# Side-chain swaps in a nanobody against an ArsR/SmtB regulator

The target is a bacterial metalloregulator of the ArsR/SmtB transcription factor family: MDIDEGHGSRNADKGKASPIAGELEREDVVRRTAELFGVLSDPTRLKIINVLSRAELCVGDIAKTVGASDSAVSHQLRVLRNMKVVEHRREGKMALYSLRDKHIKRILEQGLGHVQE

The starting binder is a nanobody: DVQLQESGGGSVQAGGSLTLSCTASGLTSSPYIYGWYRQAPGKERELIATIIVESTTNYKDSVQGRFIITRDNTGDNTKSTVTLQMNRLKPEDTAVYYCNTRRVETFESTWGQGTRVTVSS

Folding the sequences together gives this model.
């Protein structure tokens, strides 16, 4: 959103932001961070994240590893993808899933470390 | 409790090969993720090879094509041996190598004591 020396946004304001717009963006970051932790609060999703922190896998292999149906894992992977926790790439006919970046892996390890202390 | 015994480290000339072995005992029937990590002086410990479910493997790019992780799937569910065959070794492979197991259901990790690999030019 644009910043405006003259007090906030108008219909086509570009290249400037109001103090209110900047504050709303920072509040949106807090909300999105809270949503991320909400996505991570599910044990099944944590198991999937745990496995993907160590390997790139297709749905079938994830399902076998975590002891869930293919459809249940596919559903959870869609949730995780929507929150930018995981990504996939095609290899032939298979979609191979991995963690999107190293931040999620670090969060998992820190959480495990805290709980095990 | 899971226990790991590592072996096979040592010194070798660049271009050489070494085989690391990790014998895990005290395993349960639940699934485990097996991995080899390494830590070079002054660097963070890094995962370099993983073996999971029916021999699915993953490798860090720096060792892909040179290192091979395998697991013995004998009938004794309480024991397993995980092997890392290291080929065409380079001085930058010099590190302490650690075996790790992680239990899928509980996220519990067990680490080996580490075995040193030194690759001289």
């Amino acid at each position: 959103m644009d910043i405006d020396e003259g007090h906030g946004s108008r219909n086509a304001d570009k290249g400037k932001a109001s103090p209110i717009a900047g504050e709303l963006e920072r509040e949106d970051v807090v909300r999105r961070t809270a949503e991320l932790f909400g996505v991570l609060s599910d044990p099944t999703r944590l198991k999937i994240i745990n496995v993907l922190s160590r390997a790139e896998l297709c749905v079938g292999d994830i399902a076998k590893t975590v002891g869930a149906s293919d459809s249940a894992v596919s559903h959870q992977l869609r949730v995780l993808r929507n929150m930018k926790v995981v990504e996939h790439r095609r290899e032939g006919k298979m979609a191979l899933y991995s963690l999107r970046d190293k931040h999620i892996k670090r969060i998992l390890e820190q959480g495990l470390g805290h709980v095990q202390e | 409790d899971v226990q790991l015994q590592e072996s096979g480290g040592g010194s070798v000339q660049a271009g050489g090969s070494l085989t690391l072995s990790c014998t895990a005992s005290g395993l349960t029937s639940s699934p485990y993720i097996y991995g080899w990590y390494r830590q070079a002086p002054g660097k963070e410990r890094e995962l370099i090879a993983t073996i999971i479910v029916e021999s699915t493997t993953n490798y860090k790019d720096s060792v892909q094509g040179r290192f091979i992780i395998t697991r013995d799937n004998t009938g004794d569910n309480t024991k397993s041996t995980v092997t890392l065959q290291m080929n065409r070794l380079k001085p930058e492979d010099t590190a302490v190598y650690y075996c790790n197991t992680r239990r899928v259901e509980t996220f519990e990790s067990t680490w080996g004591q580490g075995t040193r690999v030194t690759v001289s030019s």

The site includes the target's helical residues L46, K47, N50, V51, R54, D61 and K64 to V66, along with L112 and the loop from A55 to L57. Numbering runs sequentially along each chain, without an antibody scheme.

Every structure and every verdict on binding here is computed, not measured. Each trial modifies the best design so far and is compared with it.

## Trial 1

Problem: How does I52L alter the interaction with the target?

Solution: The predicted interaction is greatly diminished. In CDR2, the binder's I52 rests against target L57 and T65; with leucine, no reliable complex emerges. The two side chains are equal in size, so the position of the branch may matter.

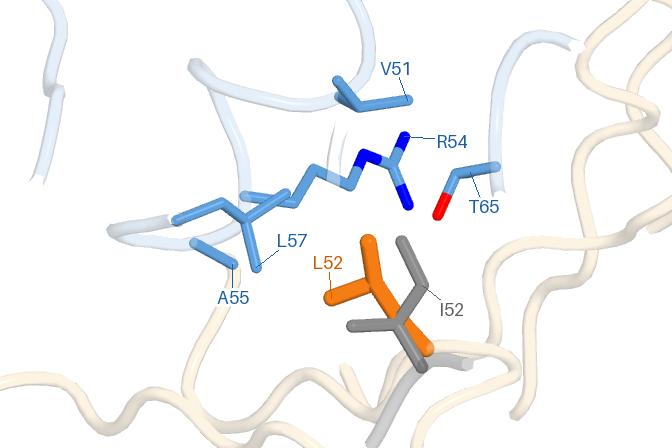
I52L near target L57 and T65, with the old side chain gray, the new one orange and target residues blue. Dashes in these pictures mark polar contacts in a single prediction; the text follows the consensus of the predictions, so the two can differ.

## Trial 2

Problem: Does T56R+N58R+F107S make the binder stick better?

Solution: No, predicted binding is far worse. Originally, binder T56 and N58 hydrogen-bond to target D61 and the E56 backbone, while F107 lies against L46, L112 and their neighbors. The variant cannot be placed with confidence, and no single swap can be blamed.

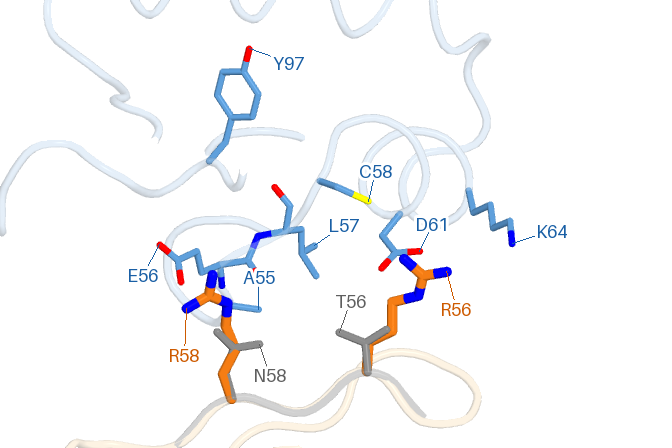
T56R+N58R laid onto the earlier pose, near target E56, L57 and D61.

## Trial 3

Problem: Does T50L make the association less stable?

Solution: Yes, the modelled association is much less stable, and its geometry is uncertain. The binder's T50, in CDR2, hydrogen-bonds to the backbone of target R54. Leucine is bulkier and has no hydroxyl, and either difference could be responsible.

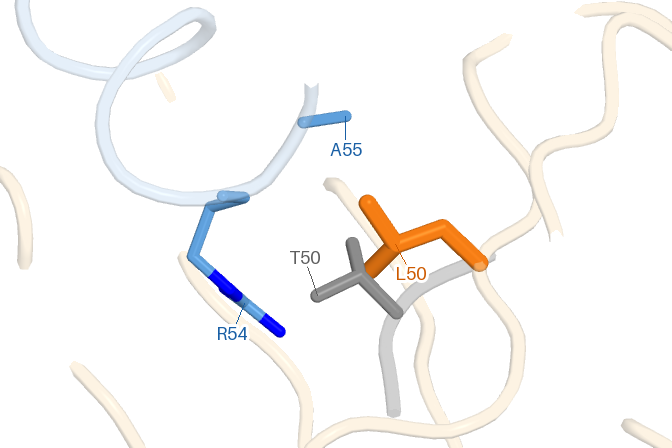
T50L beside target R54 and A55.

## Trial 4

Problem: What does I33L+T50N+I52L do to the interaction?

Solution: The predicted interaction weakens sharply, leaving no trustworthy pose. These binder positions originally meet target V51, R54, L57 and T65. Since I52L is damaging alone, the result says little about the other swaps.

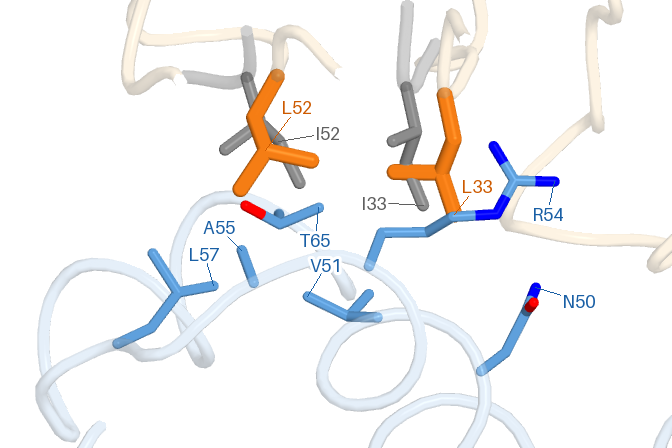
I33L+I52L near target V51, R54, L57 and T65.

## Trial 5

Problem: Does V53L help the binder hold the target?

Solution: Yes, predicted binding improves, and V53L is carried forward. In CDR2, valine touches target K64 and T65, while the longer leucine also reaches D61. Elsewhere, binder V104 gains contact with target V51, and binder S109 hydrogen-bonds to R54, so the benefit may extend beyond the swap itself.

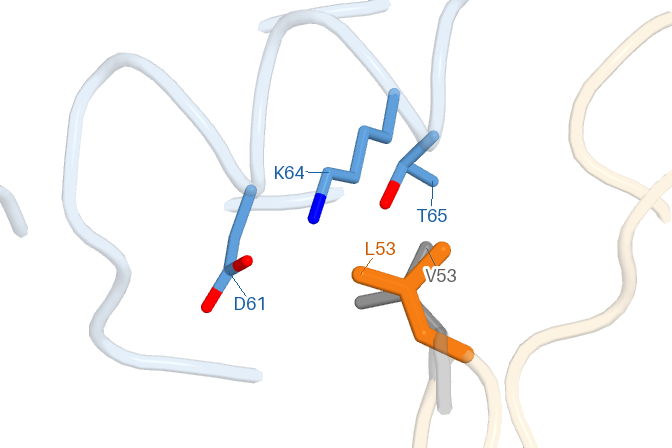
V53L beside target D61, K64 and T65.

## Trial 6

Problem: Does L53F destabilize the complex?

Solution: Yes, the computed complex is less stable. Phenylalanine meets the same target residues as leucine: D61, K64 and T65. A rigid ring may fit less comfortably, but the contacts do not explain the loss.

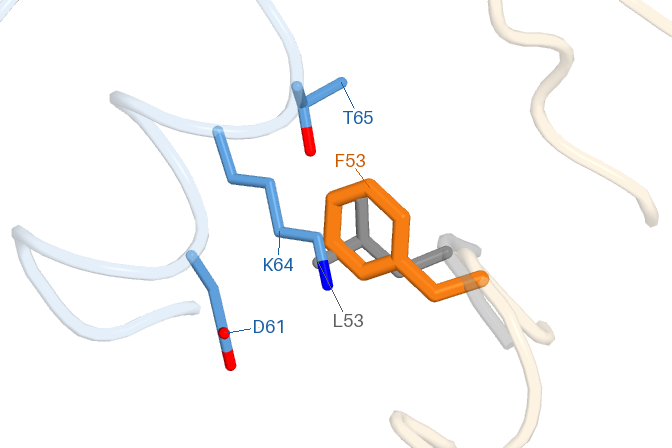
L53F beside target D61, K64 and T65.

## Trial 7

Problem: How does T50R+N58V+S109G change the interaction?

Solution: The predicted interaction is greatly diminished, with no dependable pose. Binder T50 and S109 originally hydrogen-bond to target R54, and N58 to the E56 backbone. Losing these polar groups, or bringing another arginine near R54, could each contribute.

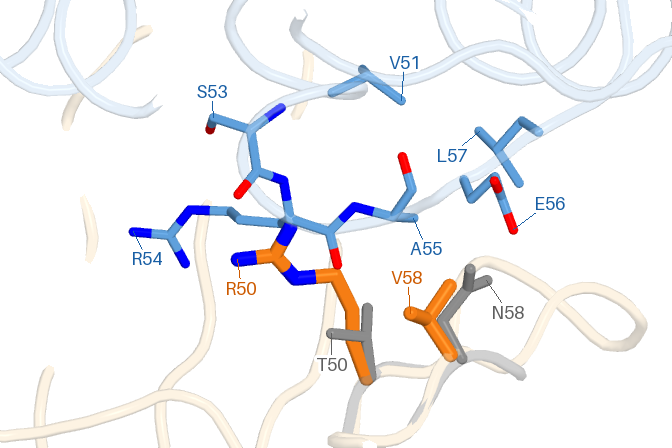
T50R+N58V laid onto the earlier pose, near target R54, A55 and E56.

## Trial 8

Problem: Is the binder's grip better with I52V?

Solution: No, predicted binding is far worse, and the binder has no convincing placement. Valine keeps isoleucine's branch point but is a carbon shorter. In this sequence context, that carbon may support the contact with target L57 and T65.

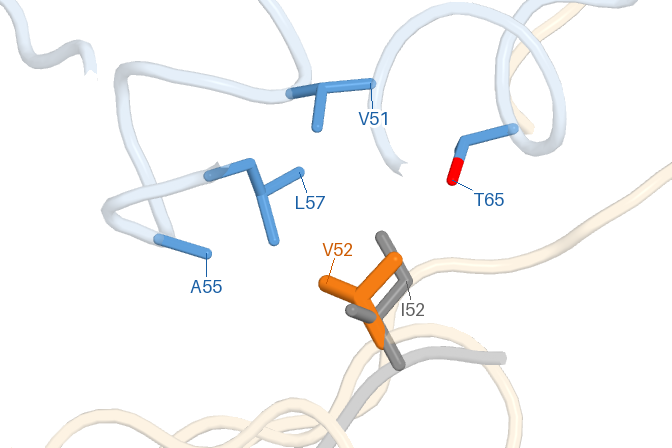
I52V near target L57 and T65.

## Trial 9

Problem: Does E105S loosen the association?

Solution: Yes, the modelled association is less stable. In CDR3, the binder's E105 forms a salt bridge with target K47, which the short, neutral serine only grazes. The lost charge pair is a likely cause, though binder S109 also loses its hydrogen bond to R54.

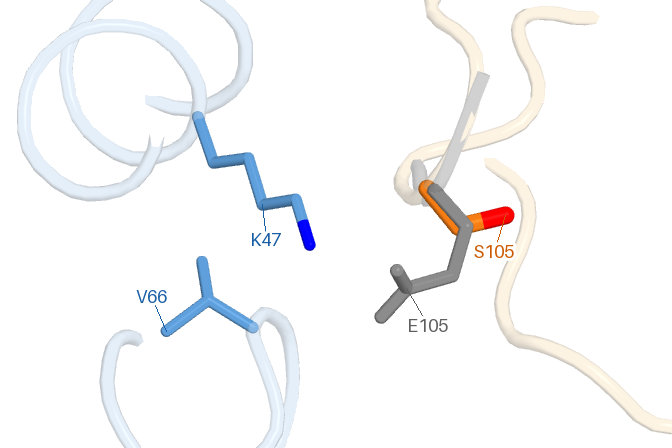
E105S near target K47 and V66.

## Trial 10

Problem: What effect does R102L have on the interaction?

Solution: The predicted interaction is enhanced, and R102L is carried forward. In CDR3, the binder's arginine hydrogen-bonds to target N50 and pairs with target E109, but sits close to the positive R54. Leucine simply lies against R54. Relief of that repulsion plausibly outweighs the lost polar contacts, which include hydrogen bonds from binder Y37 and S109 to R54.

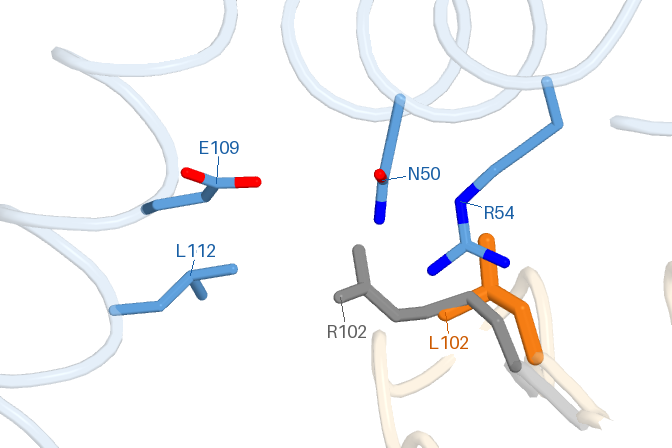
R102L near target N50, R54 and E109.

## Trial 11

Problem: Does I33G+N100V+F107Y improve binding?

Solution: No, predicted binding is worse, and the binder adopts a different pose. Its position 33 leaves target V51 and R54, position 100 trades a hydrogen bond to R54 for contact with F37, and Y107 hydrogen-bonds to the backbone of M83 and K84. Which swap drives the move is unresolved.

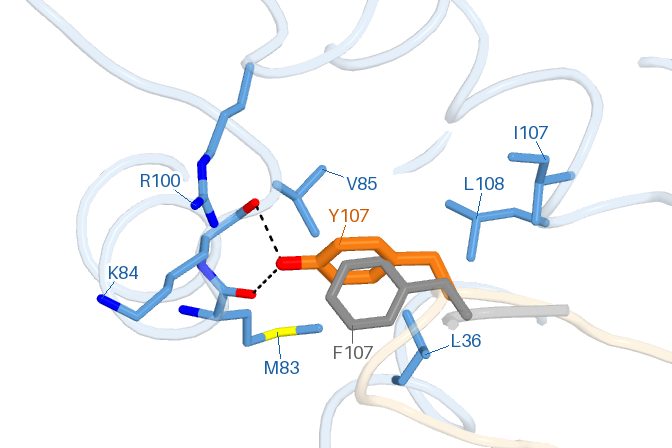
F107Y near target M83, K84 and V85, with the old binder laid onto the new pose.

## Trial 12

Problem: Is the complex less stable with P31T+I33W+L53N?

Solution: Yes, it is predicted to be much less stable. In CDR1, W33 keeps target V51 and R54 and also reaches L57 and T65, while T31 makes no lasting contact. N53 lets go of D61 and K64, and binder I52 and V104 lose contacts too. The large indole may displace its neighbors, though it is not tested alone.

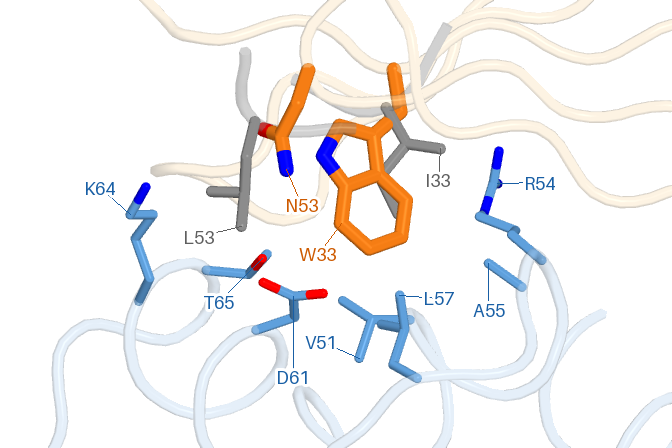
I33W+L53N near target V51, R54, L57, D61, K64 and T65.

## Trial 13

Problem: How does L102P affect the interaction?

Solution: The computed interaction is greatly diminished. The binder's leucine lies against target R54, whereas proline yields no credible complex. Proline restricts the backbone and lacks an amide hydrogen, so it may distort CDR3.

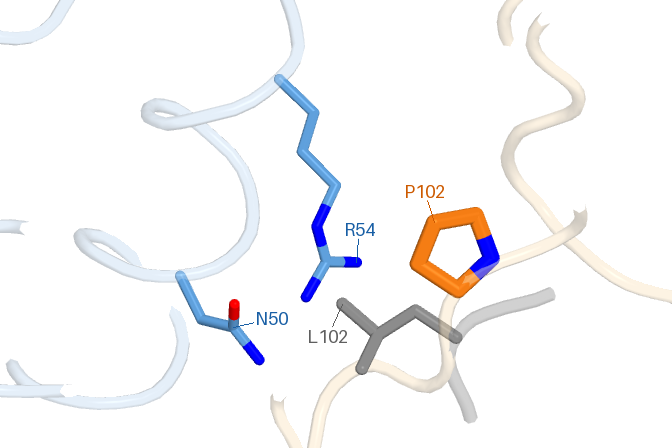
L102P near target N50 and R54.

## Trial 14

Problem: Does L53D make the binder stick better?

Solution: No, predicted binding stays roughly where it was, and L53 is retained. Aspartate replaces leucine's contacts with target D61 and K64 by a salt bridge to K64. That gain may be offset as binder V104 slips from V51 and V66, and F107 from N50.

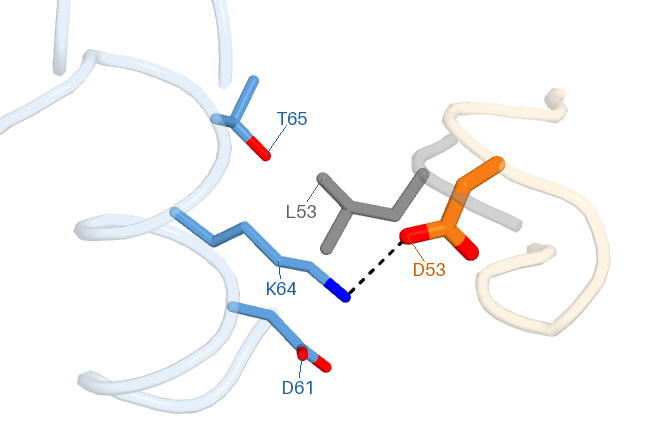
L53D beside target D61, K64 and T65.

## Trial 15

Problem: Does N58D+F107Y+S109G weaken the association?

Solution: Yes, the predicted weakening is large. Binder D58 keeps the hydrogen bond to the target's E56 backbone, but places a negative charge near that glutamate. Y107 keeps phenylalanine's contacts and adds hydrogen bonds to P43, K47 and Q116, while G109 gives up a marginal contact with R54. Charge repulsion or the cost of burying a hydroxyl could contribute, but neither is isolated.

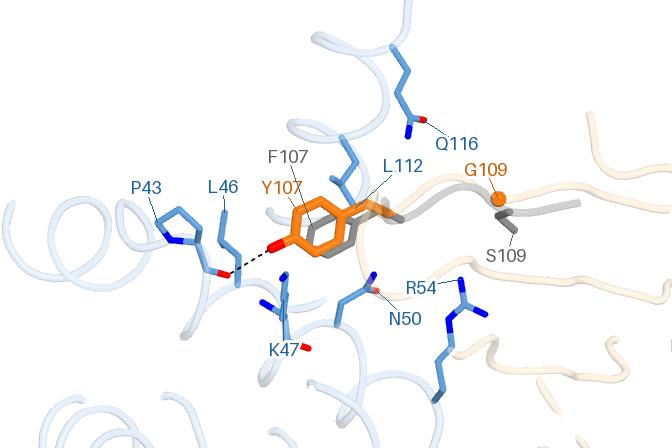
F107Y+S109G near target P43, K47, R54, L112 and Q116.

## Trial 16

Problem: How does T50S alter the interaction?

Solution: The modelled interaction is essentially unaltered, and T50 stays. Serine makes less contact with target R54 but preserves the hydrogen bond to its backbone. Together with the losses for larger replacements, this suggests that a small hydroxyl side chain is what counts.

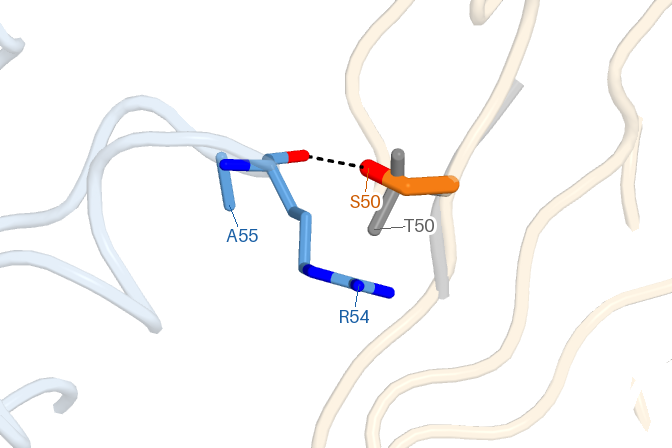
T50S beside target R54 and A55.

## Trial 17

Problem: Does I33V+I52V+F107L give a better hold on the target?

Solution: Yes, predicted binding improves, and all three swaps are carried forward. Binder V33 keeps target R54 but loses V51, V52 keeps T65 but loses L57, and L107 retains L46, K47, N50 and L112. The contacts do not explain the gain, and no swap earns individual credit. I52V is very costly in trial 8, so its effect appears to depend on these companion swaps or on L102.

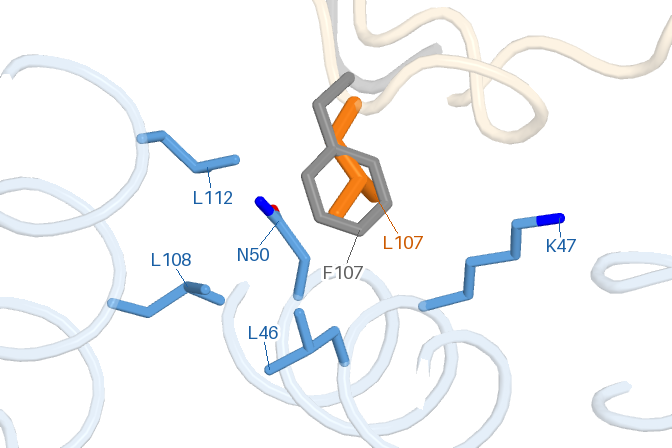
F107L among target L46, K47, N50 and L112.

## Trial 18

Problem: Does V104Y make the association less stable?

Solution: Yes, the computed association is far less stable. In CDR3, the binder's valine nestles among target K47, V51, T65 and V66. Tyrosine keeps only V51 and T65, and binder P31 loses touch with T65. The ring is probably too large for this hollow.

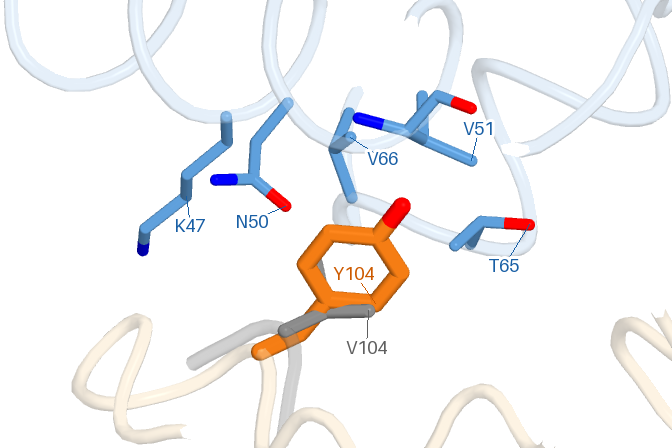
V104Y among target K47, V51, T65 and V66.

## Trial 19

Problem: What does N58S do to the interaction?

Solution: The predicted interaction is about the same, so N58 stays. Serine makes less contact with target E56 but still touches A55 and hydrogen-bonds to the E56 backbone, while binder V52 and T56 gain contact with L57. A small, neutral polar group seems sufficient.

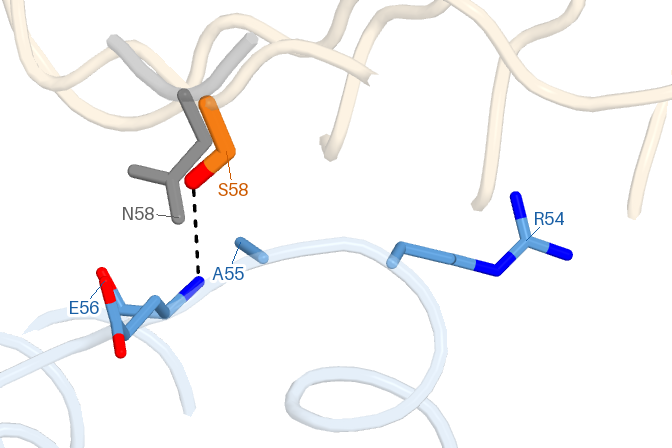
N58S near target R54, A55 and E56.

## The resulting design

The best design overall comes from trial 17 and carries I33V+I52V+V53L+R102L+F107L. Its interface is modelled with confidence, and its predicted binding is far better than that of the starting nanobody.

Its sequence is: DVQLQESGGGSVQAGGSLTLSCTASGLTSSPYVYGWYRQAPGKERELIATIVLESTTNYKDSVQGRFIITRDNTGDNTKSTVTLQMNRLKPEDTAVYYCNTLRVETLESTWGQGTRVTVSS

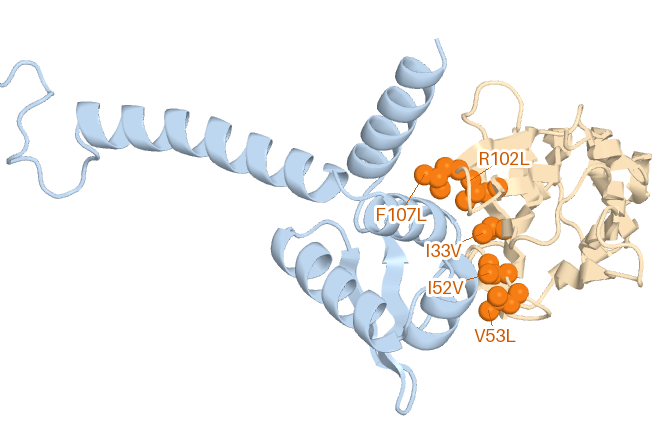
The final complex, with the target pale blue, the binder pale orange and side chains that differ from the start as orange spheres.

## What this target wants

The predictions favor a binder built around target R54, with binder V33, L47 and L102 against it and T50 and N100 hydrogen-bonding to it. Position 50 suits threonine or serine, and position 102 does better with leucine than with arginine or proline.

Along the rest of CDR2, they favor a neutral hydrogen-bonding residue at 58 for the target's E56 backbone, and leucine or aspartate at 53 beside K64. Position 52, against T65, is sensitive: isoleucine or valine can serve, depending on the surrounding sequence.

In CDR3, they favor a compact valine at 104 near target V51 and V66, and a nonpolar residue at 107 against L46 and L112. Glutamate at 105 is preferred over serine, although its salt bridge to K47 is not evident in the final model.

The swaps to avoid, on these predictions, are leucine at 50 or 52, a ring at 53 or 104, and proline or a positive charge at 102.